User: What is the target?

Advisor: It is an ATP-hydrolyzing DNA topoisomerase from an unclassified Rhodococcus, possibly just one domain of it.

User: The target sequence is: MSESMTGHGERLRVLRALQLCLDNTVEVMSVVAQSTDDDSAVAALKVRFGFDDLQARAVLAMQIRRFSATENAQLKREIAELEAALK

The starting nanobody is: QVQLVESGGGSVQAGGSLRLSCAASGYISRFAILGWFRQAPGKEREGVAALNTVRDTTYYADSVKGRFTVSLDNAKNTVYLQMNSLKPEDTALYYCAAKRYYPSDPLSVSDYAYWGQGTQVTVSA

This is the structural model for those sequences.
């Protein structure tokens, strides 16, 4: 497998974490709002949702516009494309 | 409402194989953890296998390691349990379970919030 397929695997893991957040919006916002700083928010997201460090930081950095229906649909399509490519 | 429906149970001779399926209503992507549990007559329900959906990390009870494999097909909204080299002691009612949040113990019954009705697996000697 090429280096690009390995990079697709890492991107897929990040996108799956973002998708989980879009499907659990209220809890994600609650966790972040109750945190005192970025490091504590990252730690809390990792514990609450089982993310690794990269996933939690990507979730914390996600723009709120990602919660729109259009963005959600695009995310699902990108995940499906990556899953197919990595089979 | 979340509904989990197991299928694929049945009777098989020792040494045989079965693949259980658990179909979810709605998007299975909302769950951080998916698990398989079983309960034999007169015994407590116990964790068999679990999958962290975002990291692809799997967990297995010692009694099934090397014989059972949990997997997820997001496109079909389905989690599977492939059971190989089945033994009579694997006879049980098998349940699919899920949680939106990651549990402290992926194989602990008390940590899961959503449950299916179960599918019977019977392994004869």
């Amino acid at each position: 497998m090429s280096e690009s397929m390995t990079g697709h695997g890492e991107r897929l893991r990040v996108l799956r974490a973002l998708q989980l957040c879009l499907d659990n919006t209220v809890e994600v916002m609650s966790v972040v709002a109750q945190s005192t700083d970025d490091d504590s928010a990252v730690a809390a997201l990792k514990v609450r949702f089982g993310f690794d460090d990269l996933q939690a930081r990507a979730v914390l950095a996600m723009q709120i516009r990602r919660f729109s229906a259009t963005e959600n649909a695009q995310l699902k399509r990108e995940i499906a494309e990556l899953e197919a490519a990595l089979k | 409402q979340v509904q989990l429906v197991e299928s694929g149970g049945g009777s098989v001779q020792a040494g045989g194989s079965l693949r259980l399926s658990c179909a979810a209503s709605g998007y299975i992507s909302r769950f951080a953890i998916l698990g398989w549990f079983r309960q034999a007559p007169g015994k407590e329900r116990e964790g068999v296998a679990a999958l962290n959906t975002v990291r692809d990390t799997t967990y297995y009870a010692d009694s099934v390691k090397g014989r059972f494999t949990v997997s997820l097909d997001n496109a079909k909204n389905t989690v599977y349990l492939q059971m190989n080299s089945l033994k009579p002691e694997d006879t049980a009612l098998y349940y699919c379970a899920a949680k939106r949040y990651y549990p402290s113990d992926p194989l602990s019954v008390s940590d899961y919030a959503y449950w299916g009705q179960g599918t019977q697996v019977t392994v004869s000697a």

Where do they meet?

Advisor: The site is largely helical, including target Arg16, Leu20, Asp23, Glu27, Arg48 and Phe49, with a loop from Gly50 to Asp52. Numbering is sequential along each chain, not by an antibody scheme. All structures and outcomes here come from computation rather than experiment.

User: Call the best design so far the baseline. In CDR1, Phe31 grazes target Leu20. Does swapping phenylalanine 31 to leucine weaken the hold?

Advisor: Yes, the predicted hold is reduced, and the variant has no reliable placement. So slight a contact hardly explains this; the ring may support the binder's own loop.

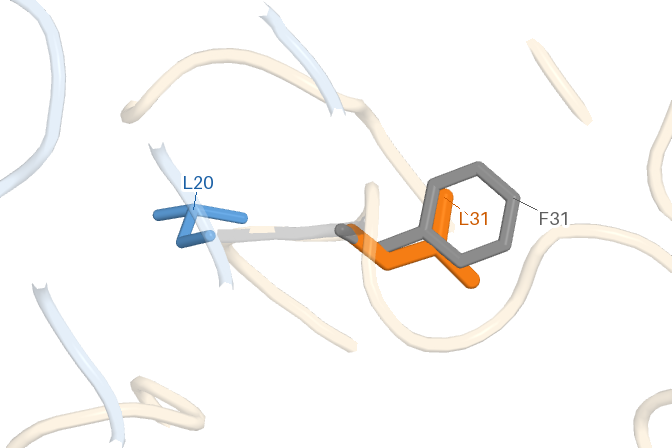
Phenylalanine 31 to leucine beside target Leu20, with the old side chain gray, the new one orange and target residues blue. The close-ups each come from a single predicted structure, whose polar contacts are dashed; some don't hold up in repeat predictions, and the text doesn't count them.

User: In CDR2, Asp56 forms a salt bridge with target Arg16. After aspartate 56 to proline, how does binding compare with the baseline?

Advisor: It is predicted to be better, so the swap stays. Pro56 only brushes target Arg13, but binder Arg55 now rests against that residue. Proline may restrain the loop in a shape worth more than the salt bridge.

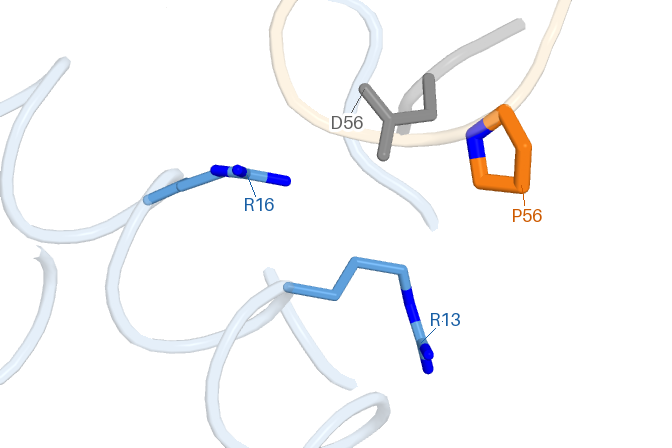
Aspartate 56 to proline, with target Arg13 and Arg16.

User: Characterise the combined effect of isoleucine 33 to leucine in CDR1, proline 56 to aspartate and threonine 57 to serine in CDR2. Only Pro56 reaches the target, at Arg13.

Advisor: Unfavourable: predicted binding suffers. Asp56 merely skims target Arg16, while binder Ala32 and Arg55 lose their packing against target Phe49 and Arg13 respectively. Losing proline plausibly contributes, though the other swaps may too.

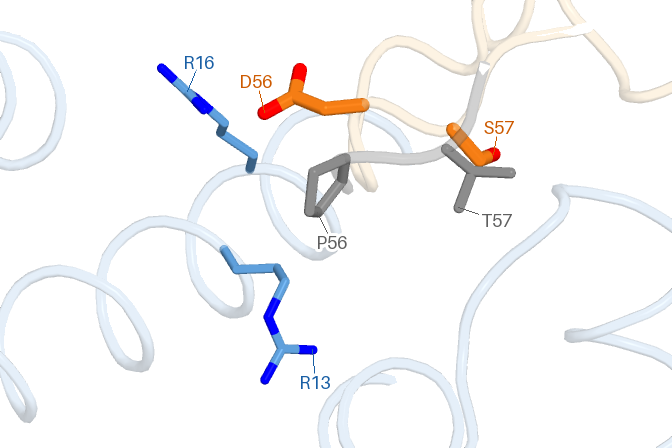
Proline 56 to aspartate and threonine 57 to serine, with target Arg13 and Arg16.

User: Ala32 in CDR1 touches target Phe49; Arg55 touches target Arg13 and hydrogen-bonds to the Gly50 backbone; Tyr101 in CDR3 lies against target Glu27, Arg48 and Phe49. Up, down or flat: binding after alanine 32 to serine, arginine 55 to asparagine and tyrosine 101 to phenylalanine?

Advisor: Up, by prediction, making this the baseline. Those contacts persist, Asn55 adds a hydrogen bond to target Gln55, and Phe101 also reaches target Asn24. A short neutral amide may suit the space near target Arg13 better than another positive charge, but no swap earns the credit alone.

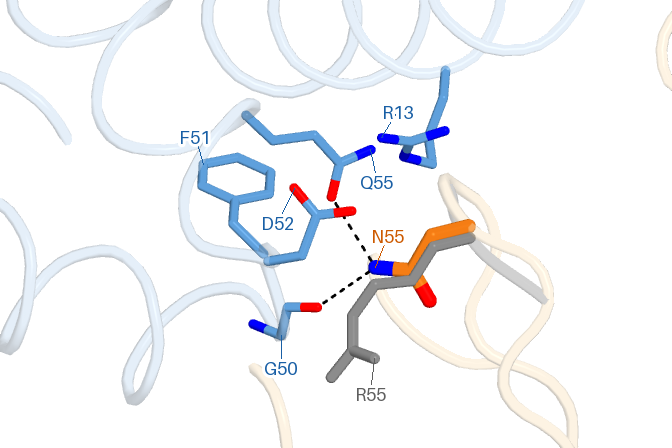
Arginine 55 to asparagine, with target Arg13, Gly50 and Gln55.

User: In CDR1, Arg30 hydrogen-bonds through its backbone to target Asn24. Does arginine 30 to serine loosen the hold?

Advisor: Yes, the modelled hold is weaker. Ser30 keeps that bond and adds packing against target Asp23, so the contacts do not explain the loss.

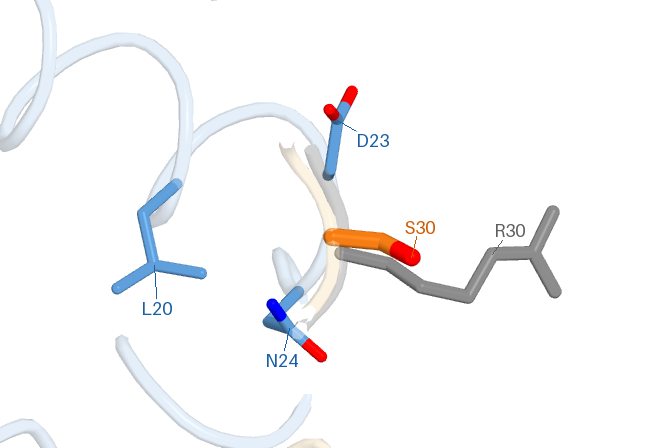
Arginine 30 to serine, with target Leu20, Asp23 and Asn24.

User: Ser32 and Phe101 both touch target Phe49, and Arg100 in CDR3 hydrogen-bonds to target Asn24. How does a variant with serine 32 to tyrosine, arginine 100 to glutamate and phenylalanine 101 to asparagine compare?

Advisor: It is predicted to bind far worse than the baseline, with no dependable bound arrangement. Crowding at position 32, a negative charge near target Glu27 and the lost ring at 101 are all possible causes.

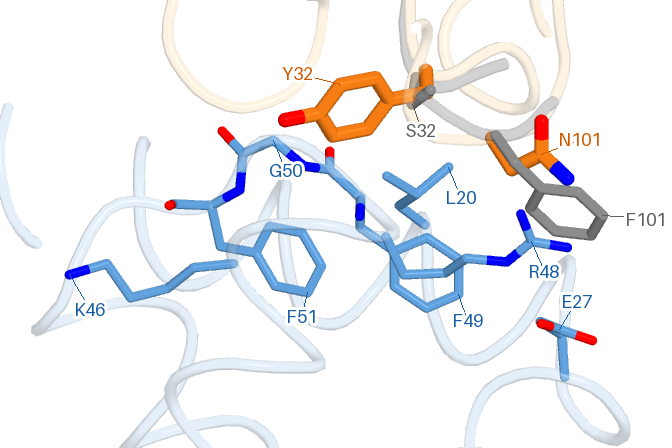
Phenylalanine 101 to asparagine and serine 32 to tyrosine, laid onto the baseline's pose, with target Glu27, Arg48 and Phe49.

User: What is the effect of tyrosine 27 to glycine and arginine 30 to serine in CDR1, plus lysine 99 to glycine in CDR3? Arg30 has its backbone bond to target Asn24; the others make no lasting contact in the baseline.

Advisor: Favourable: predicted binding improves, and all three carry forward. Ser30 keeps the bond and neither glycine engages the target. Binder Val54 loses packing against target Ala17 and Leu20, as does Asn55 against target Arg13, so the contacts leave the gain unexplained. Since Ser30 alone does worse, the glycines may let the loops settle differently.

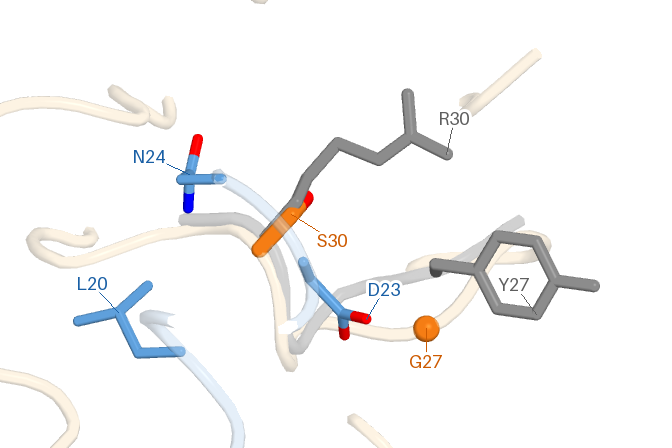
Arginine 30 to serine and tyrosine 27 to glycine, with target Leu20, Asp23 and Asn24.

User: Asn55 now hydrogen-bonds to target Arg13, Gln55 and the Gly50 backbone. Arg100 grazes target Asn24 and Phe49. Tyr102 in CDR3 pairs backbones with target Arg48 and covers Phe49 and Gly50. Up, down or flat after asparagine 55 to arginine, arginine 100 to lysine and tyrosine 102 to valine?

Advisor: Sharply down, in the prediction. Arg55 lies against target Gly50 and Asp52, keeping only the Gly50 bond. Lys100 bonds to target Asn24 and touches Glu27, while Val102 loses target Gly50. The missing bonds and ring probably outweigh the additions.

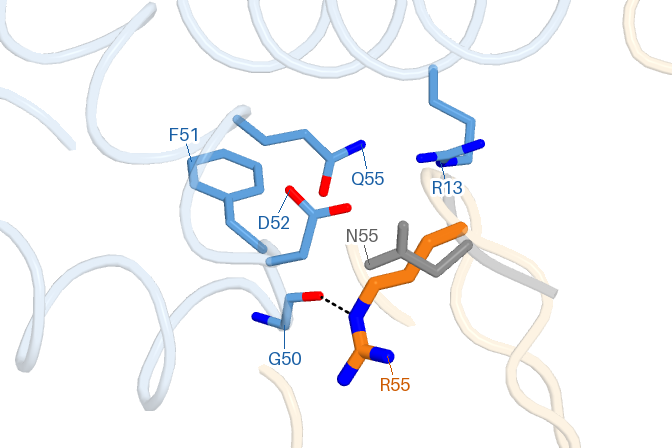
Asparagine 55 to arginine, with target Arg13, Gly50, Asp52 and Gln55.

User: Ser29 in CDR1 hydrogen-bonds to target Asp23. Val54 in CDR2 sits against target Arg16 and Phe51, its backbone bonding to Gln55, and Pro56 brushes target Arg13. Do serine 29 to arginine, valine 54 to isoleucine and proline 56 to aspartate reduce the hold?

Advisor: Yes, the predicted hold falls greatly, despite salt bridges from Arg29 to target Glu83 and Asp56 to target Arg16. Ile54 gains target Leu20, but the Asp23 and Gln55 bonds vanish. Arg29 also presses against target Arg16, where like charges probably repel.

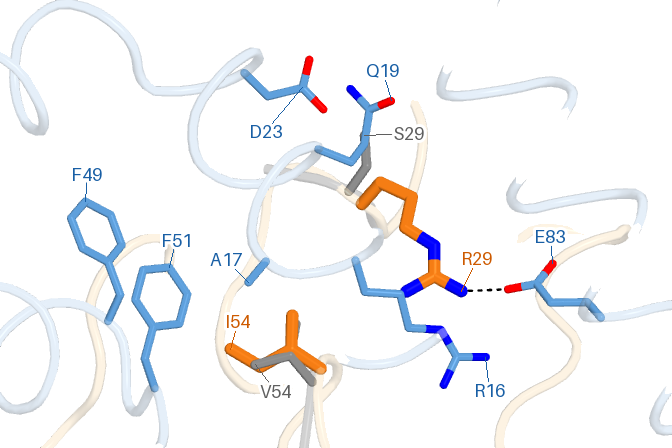
Valine 54 to isoleucine and serine 29 to arginine, with target Arg16, Asp23, Phe51 and Glu83.

User: Ser29 bonds to target Asp23, Phe31 skims target Leu20, and Asn55 links target Arg13, Gly50 and Gln55. How does binding compare after serine 29 to leucine, phenylalanine 31 to leucine and asparagine 55 to serine?

Advisor: It is computed to be far worse. Leu29 meets target Gln19 and Lys76 instead, Leu31 still skims Leu20, and Ser55 scarcely reaches target Gly50 and Gln55. Lost hydrogen bonds are a likely cause: leucine has no hydroxyl, and serine is shorter than asparagine.

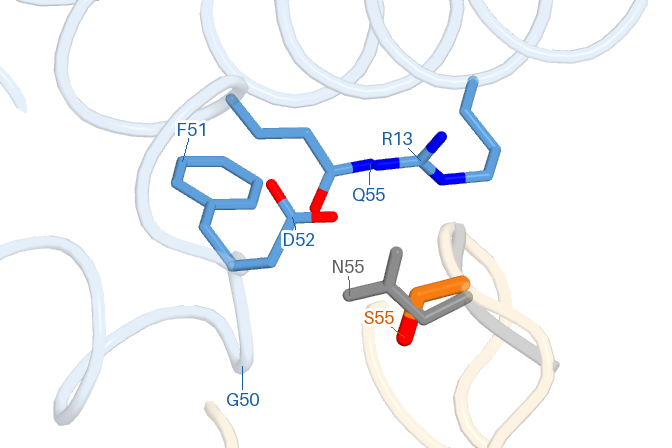
Asparagine 55 to serine, with target Arg13, Gly50 and Gln55.

User: Ser32 rests against target Phe49. Characterise serine 32 to glutamine.

Advisor: Strongly unfavourable: predicted binding suffers, and no trustworthy placement emerges. Alanine and serine both fit here, so the space is probably too tight for glutamine.

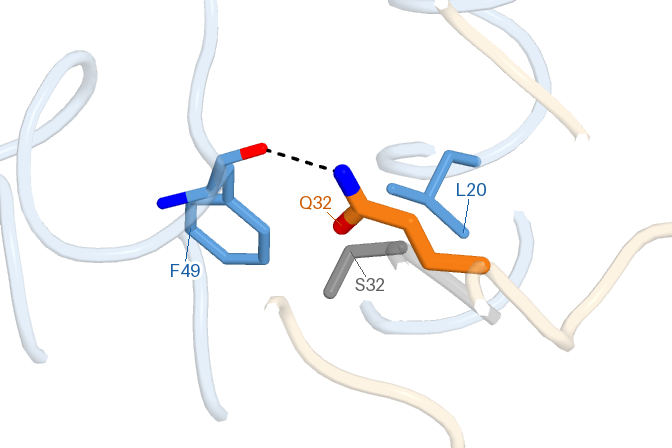
Serine 32 to glutamine, with target Leu20 and Phe49.

User: Ser30 bonds to target Asn24, Arg100 grazes target Asn24 and Phe49, and Tyr102 lines target Arg48 to Gly50. Up, down or flat after serine 30 to glycine, arginine 100 to leucine and tyrosine 102 to serine?

Advisor: Far down, as modelled, with the binder's position too uncertain to assign contacts. Removing the ring at 102 is a plausible cause, though this variant does not isolate it.

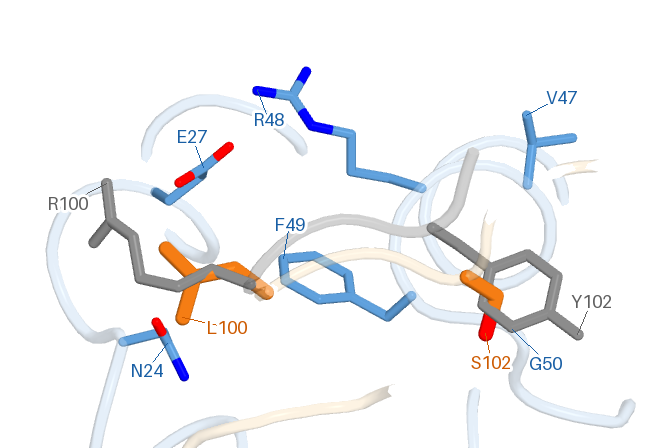
Tyrosine 102 to serine and arginine 100 to leucine, with target Asn24, Arg48, Phe49 and Gly50.

User: Does asparagine 55 to aspartate, at the residue bonding to target Arg13, Gly50 and Gln55, weaken the hold?

Advisor: Yes, the expected hold is much weaker. Asp55 forms a salt bridge with target Arg13 but loses the other bonds and sits near the negative target Asp52. The shape hardly changes, which points to charge repulsion and the loss of the amide's hydrogen-bond donor.

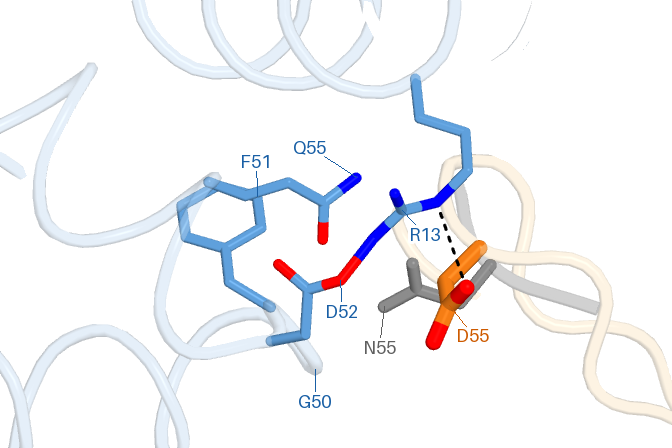
Asparagine 55 to aspartate, with target Arg13, Gly50, Asp52 and Gln55.

User: Phe101 lies against target Glu27, Arg48 and Phe49. Following phenylalanine 101 to glutamine, how does the variant compare?

Advisor: It is predicted to bind far worse than the baseline. Gln101 retains only target Arg48. A flexible polar chain apparently cannot replace a broad ring spanning this patch.

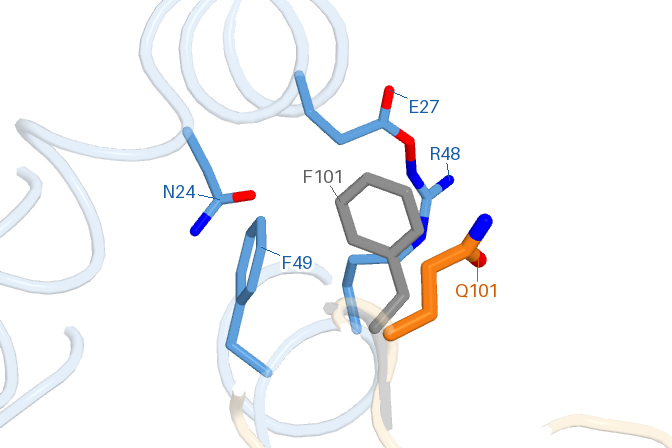
Phenylalanine 101 to glutamine, with target Glu27, Arg48 and Phe49.

User: Asn52 in CDR2 hydrogen-bonds to the target Gly50 backbone, while Ser29 and Phe31 meet target Asp23 and Leu20. What is the effect of serine 29 to lysine, phenylalanine 31 to serine and asparagine 52 to histidine?

Advisor: Very unfavourable for predicted binding. Lys29 trades target Asp23 for Lys76, Ser31 grazes target Leu20, and His52 bonds to the target backbone at Phe49 and Gly50. Binder Ser32 loses target Phe49, and Val54 loses target Phe51 and Gln55, suggesting that the loops are displaced.

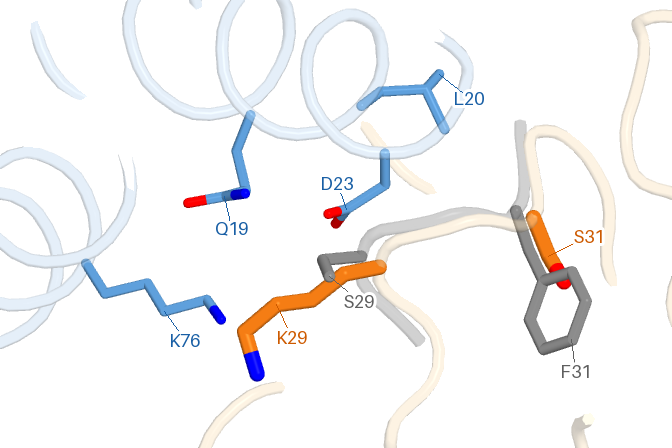
Serine 29 to lysine and phenylalanine 31 to serine, with target Leu20, Asp23 and Lys76.

User: Take asparagine 52 to tyrosine alone, at that same bond to target Gly50. Up, down or flat?

Advisor: Steeply down, by prediction. Tyr52 touches target Phe49 and Gly50 and bonds to their backbones, and the binder gains packing against target Ala17, Leu20 and Asp23. Yet Ser32 again loses target Phe49, Val54 its bond to target Gln55, and framework Asn74 its contact with target Arg16. Bulk at 52 seems to push neighbours out of place.

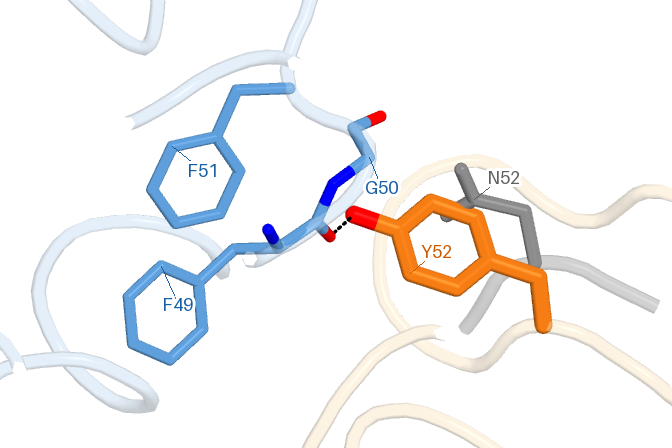
Asparagine 52 to tyrosine, with target Phe49, Gly50 and Phe51.

User: Asn55 links target Arg13, Gly50 and Gln55, Arg100 skims target Asn24 and Phe49, and Phe101 covers target Glu27, Arg48 and Phe49. Do asparagine 55 to arginine, arginine 100 to lysine and phenylalanine 101 to tyrosine reduce the hold?

Advisor: Yes, the computed hold is reduced. Tyr101 keeps the ring's contacts, Lys100 forms a salt bridge with target Glu27, and Ser30 touches target Asp23. Arg55 bonds only to target Gly50, which may cost more than those additions supply.

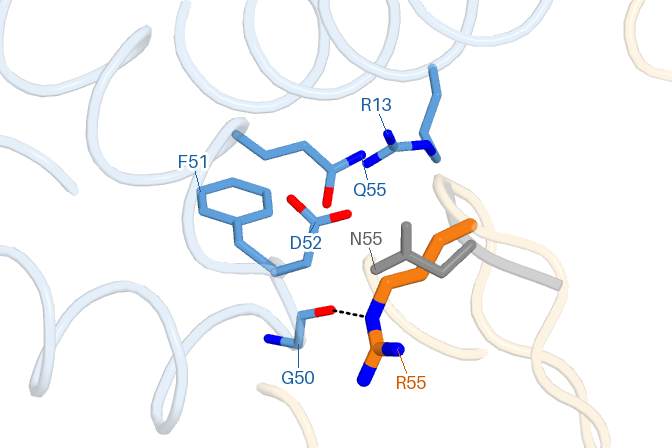
Asparagine 55 to arginine, with target Arg13, Gly50 and Gln55.

User: Tyr102 pairs backbones with target Arg48 and covers Phe49 and Gly50. How does binding compare after tyrosine 102 to glycine?

Advisor: It is predicted to be far worse. The backbone bond survives and Ser30 gains target Asp23, but the packing at 102 disappears. The side chain probably matters both for covering the target and for keeping the loop less flexible than glycine does.

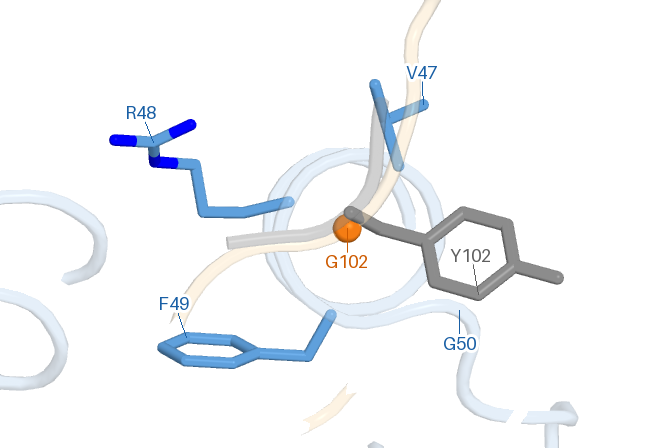
Tyrosine 102 to glycine, with target Arg48, Phe49 and Gly50.

User: Ser30 bonds through its backbone to target Asn24. Characterise serine 30 to glycine.

Advisor: Neutral: predicted binding is about the same, and the baseline keeps serine. Gly30 makes the same bond, which needs no side chain. This suggests that the earlier variant containing Gly30 suffers mainly from its CDR3 swaps.

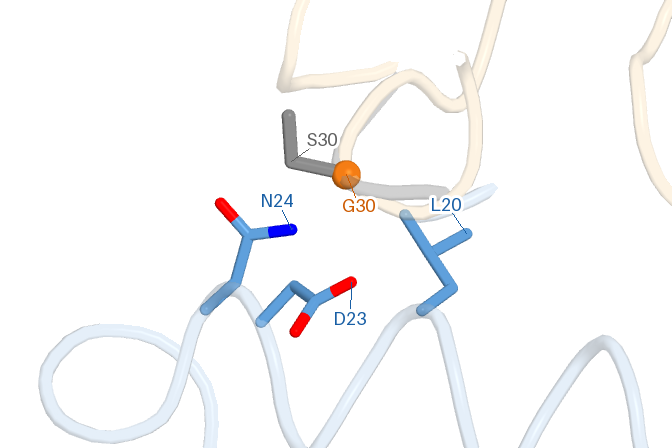
Serine 30 to glycine, with target Leu20, Asp23 and Asn24.

User: Which design comes out best?

Advisor: The baseline carrying Gly27, Ser30, Ser32, Asn55, Pro56, Gly99 and Phe101. It is predicted to bind far better than the start, with a confidently modelled interface. Its sequence is: QVQLVESGGGSVQAGGSLRLSCAASGGISSFSILGWFRQAPGKEREGVAALNTVNPTTYYADSVKGRFTVSLDNAKNTVYLQMNSLKPEDTALYYCAAGRFYPSDPLSVSDYAYWGQGTQVTVSA

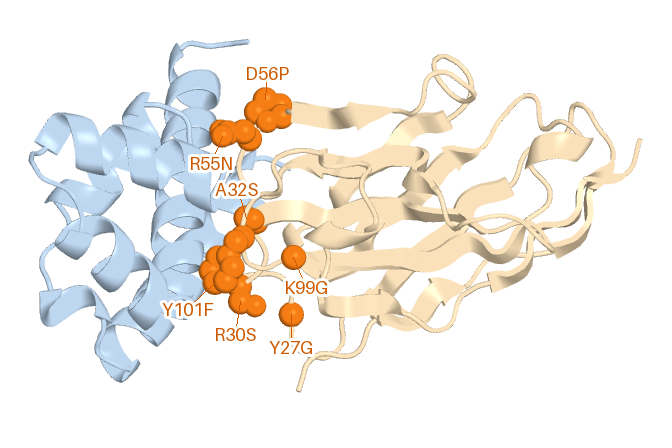
The whole final complex, with the target pale blue, the binder pale orange and side chains that differ from the start as orange spheres.

User: What does this target want from a binder?

Advisor: The predictions favour aromatic rings at binder positions 101 and 102, covering target Glu27 and Arg48 to Gly50, with a small residue at 32 against target Phe49.

In CDR2, they favour compact neutral amides: Asn52 for the target Gly50 backbone, and Asn55 for that backbone plus target Arg13 and Gln55. Val54 supplies packing against target Arg16 and Phe51, and proline is preferred to aspartate at 56. In CDR1, they favour keeping Phe31 and the backbone bond from position 30 to target Asn24. The bond from Ser29 to target Asp23 also looks useful, although positions 29 and 54 change only alongside others.

They argue against bulk at 32 or 52, charge at 55, and stripping either ring at 101 or 102. An added salt bridge or extra packing does not reliably make up for disturbing this close fit.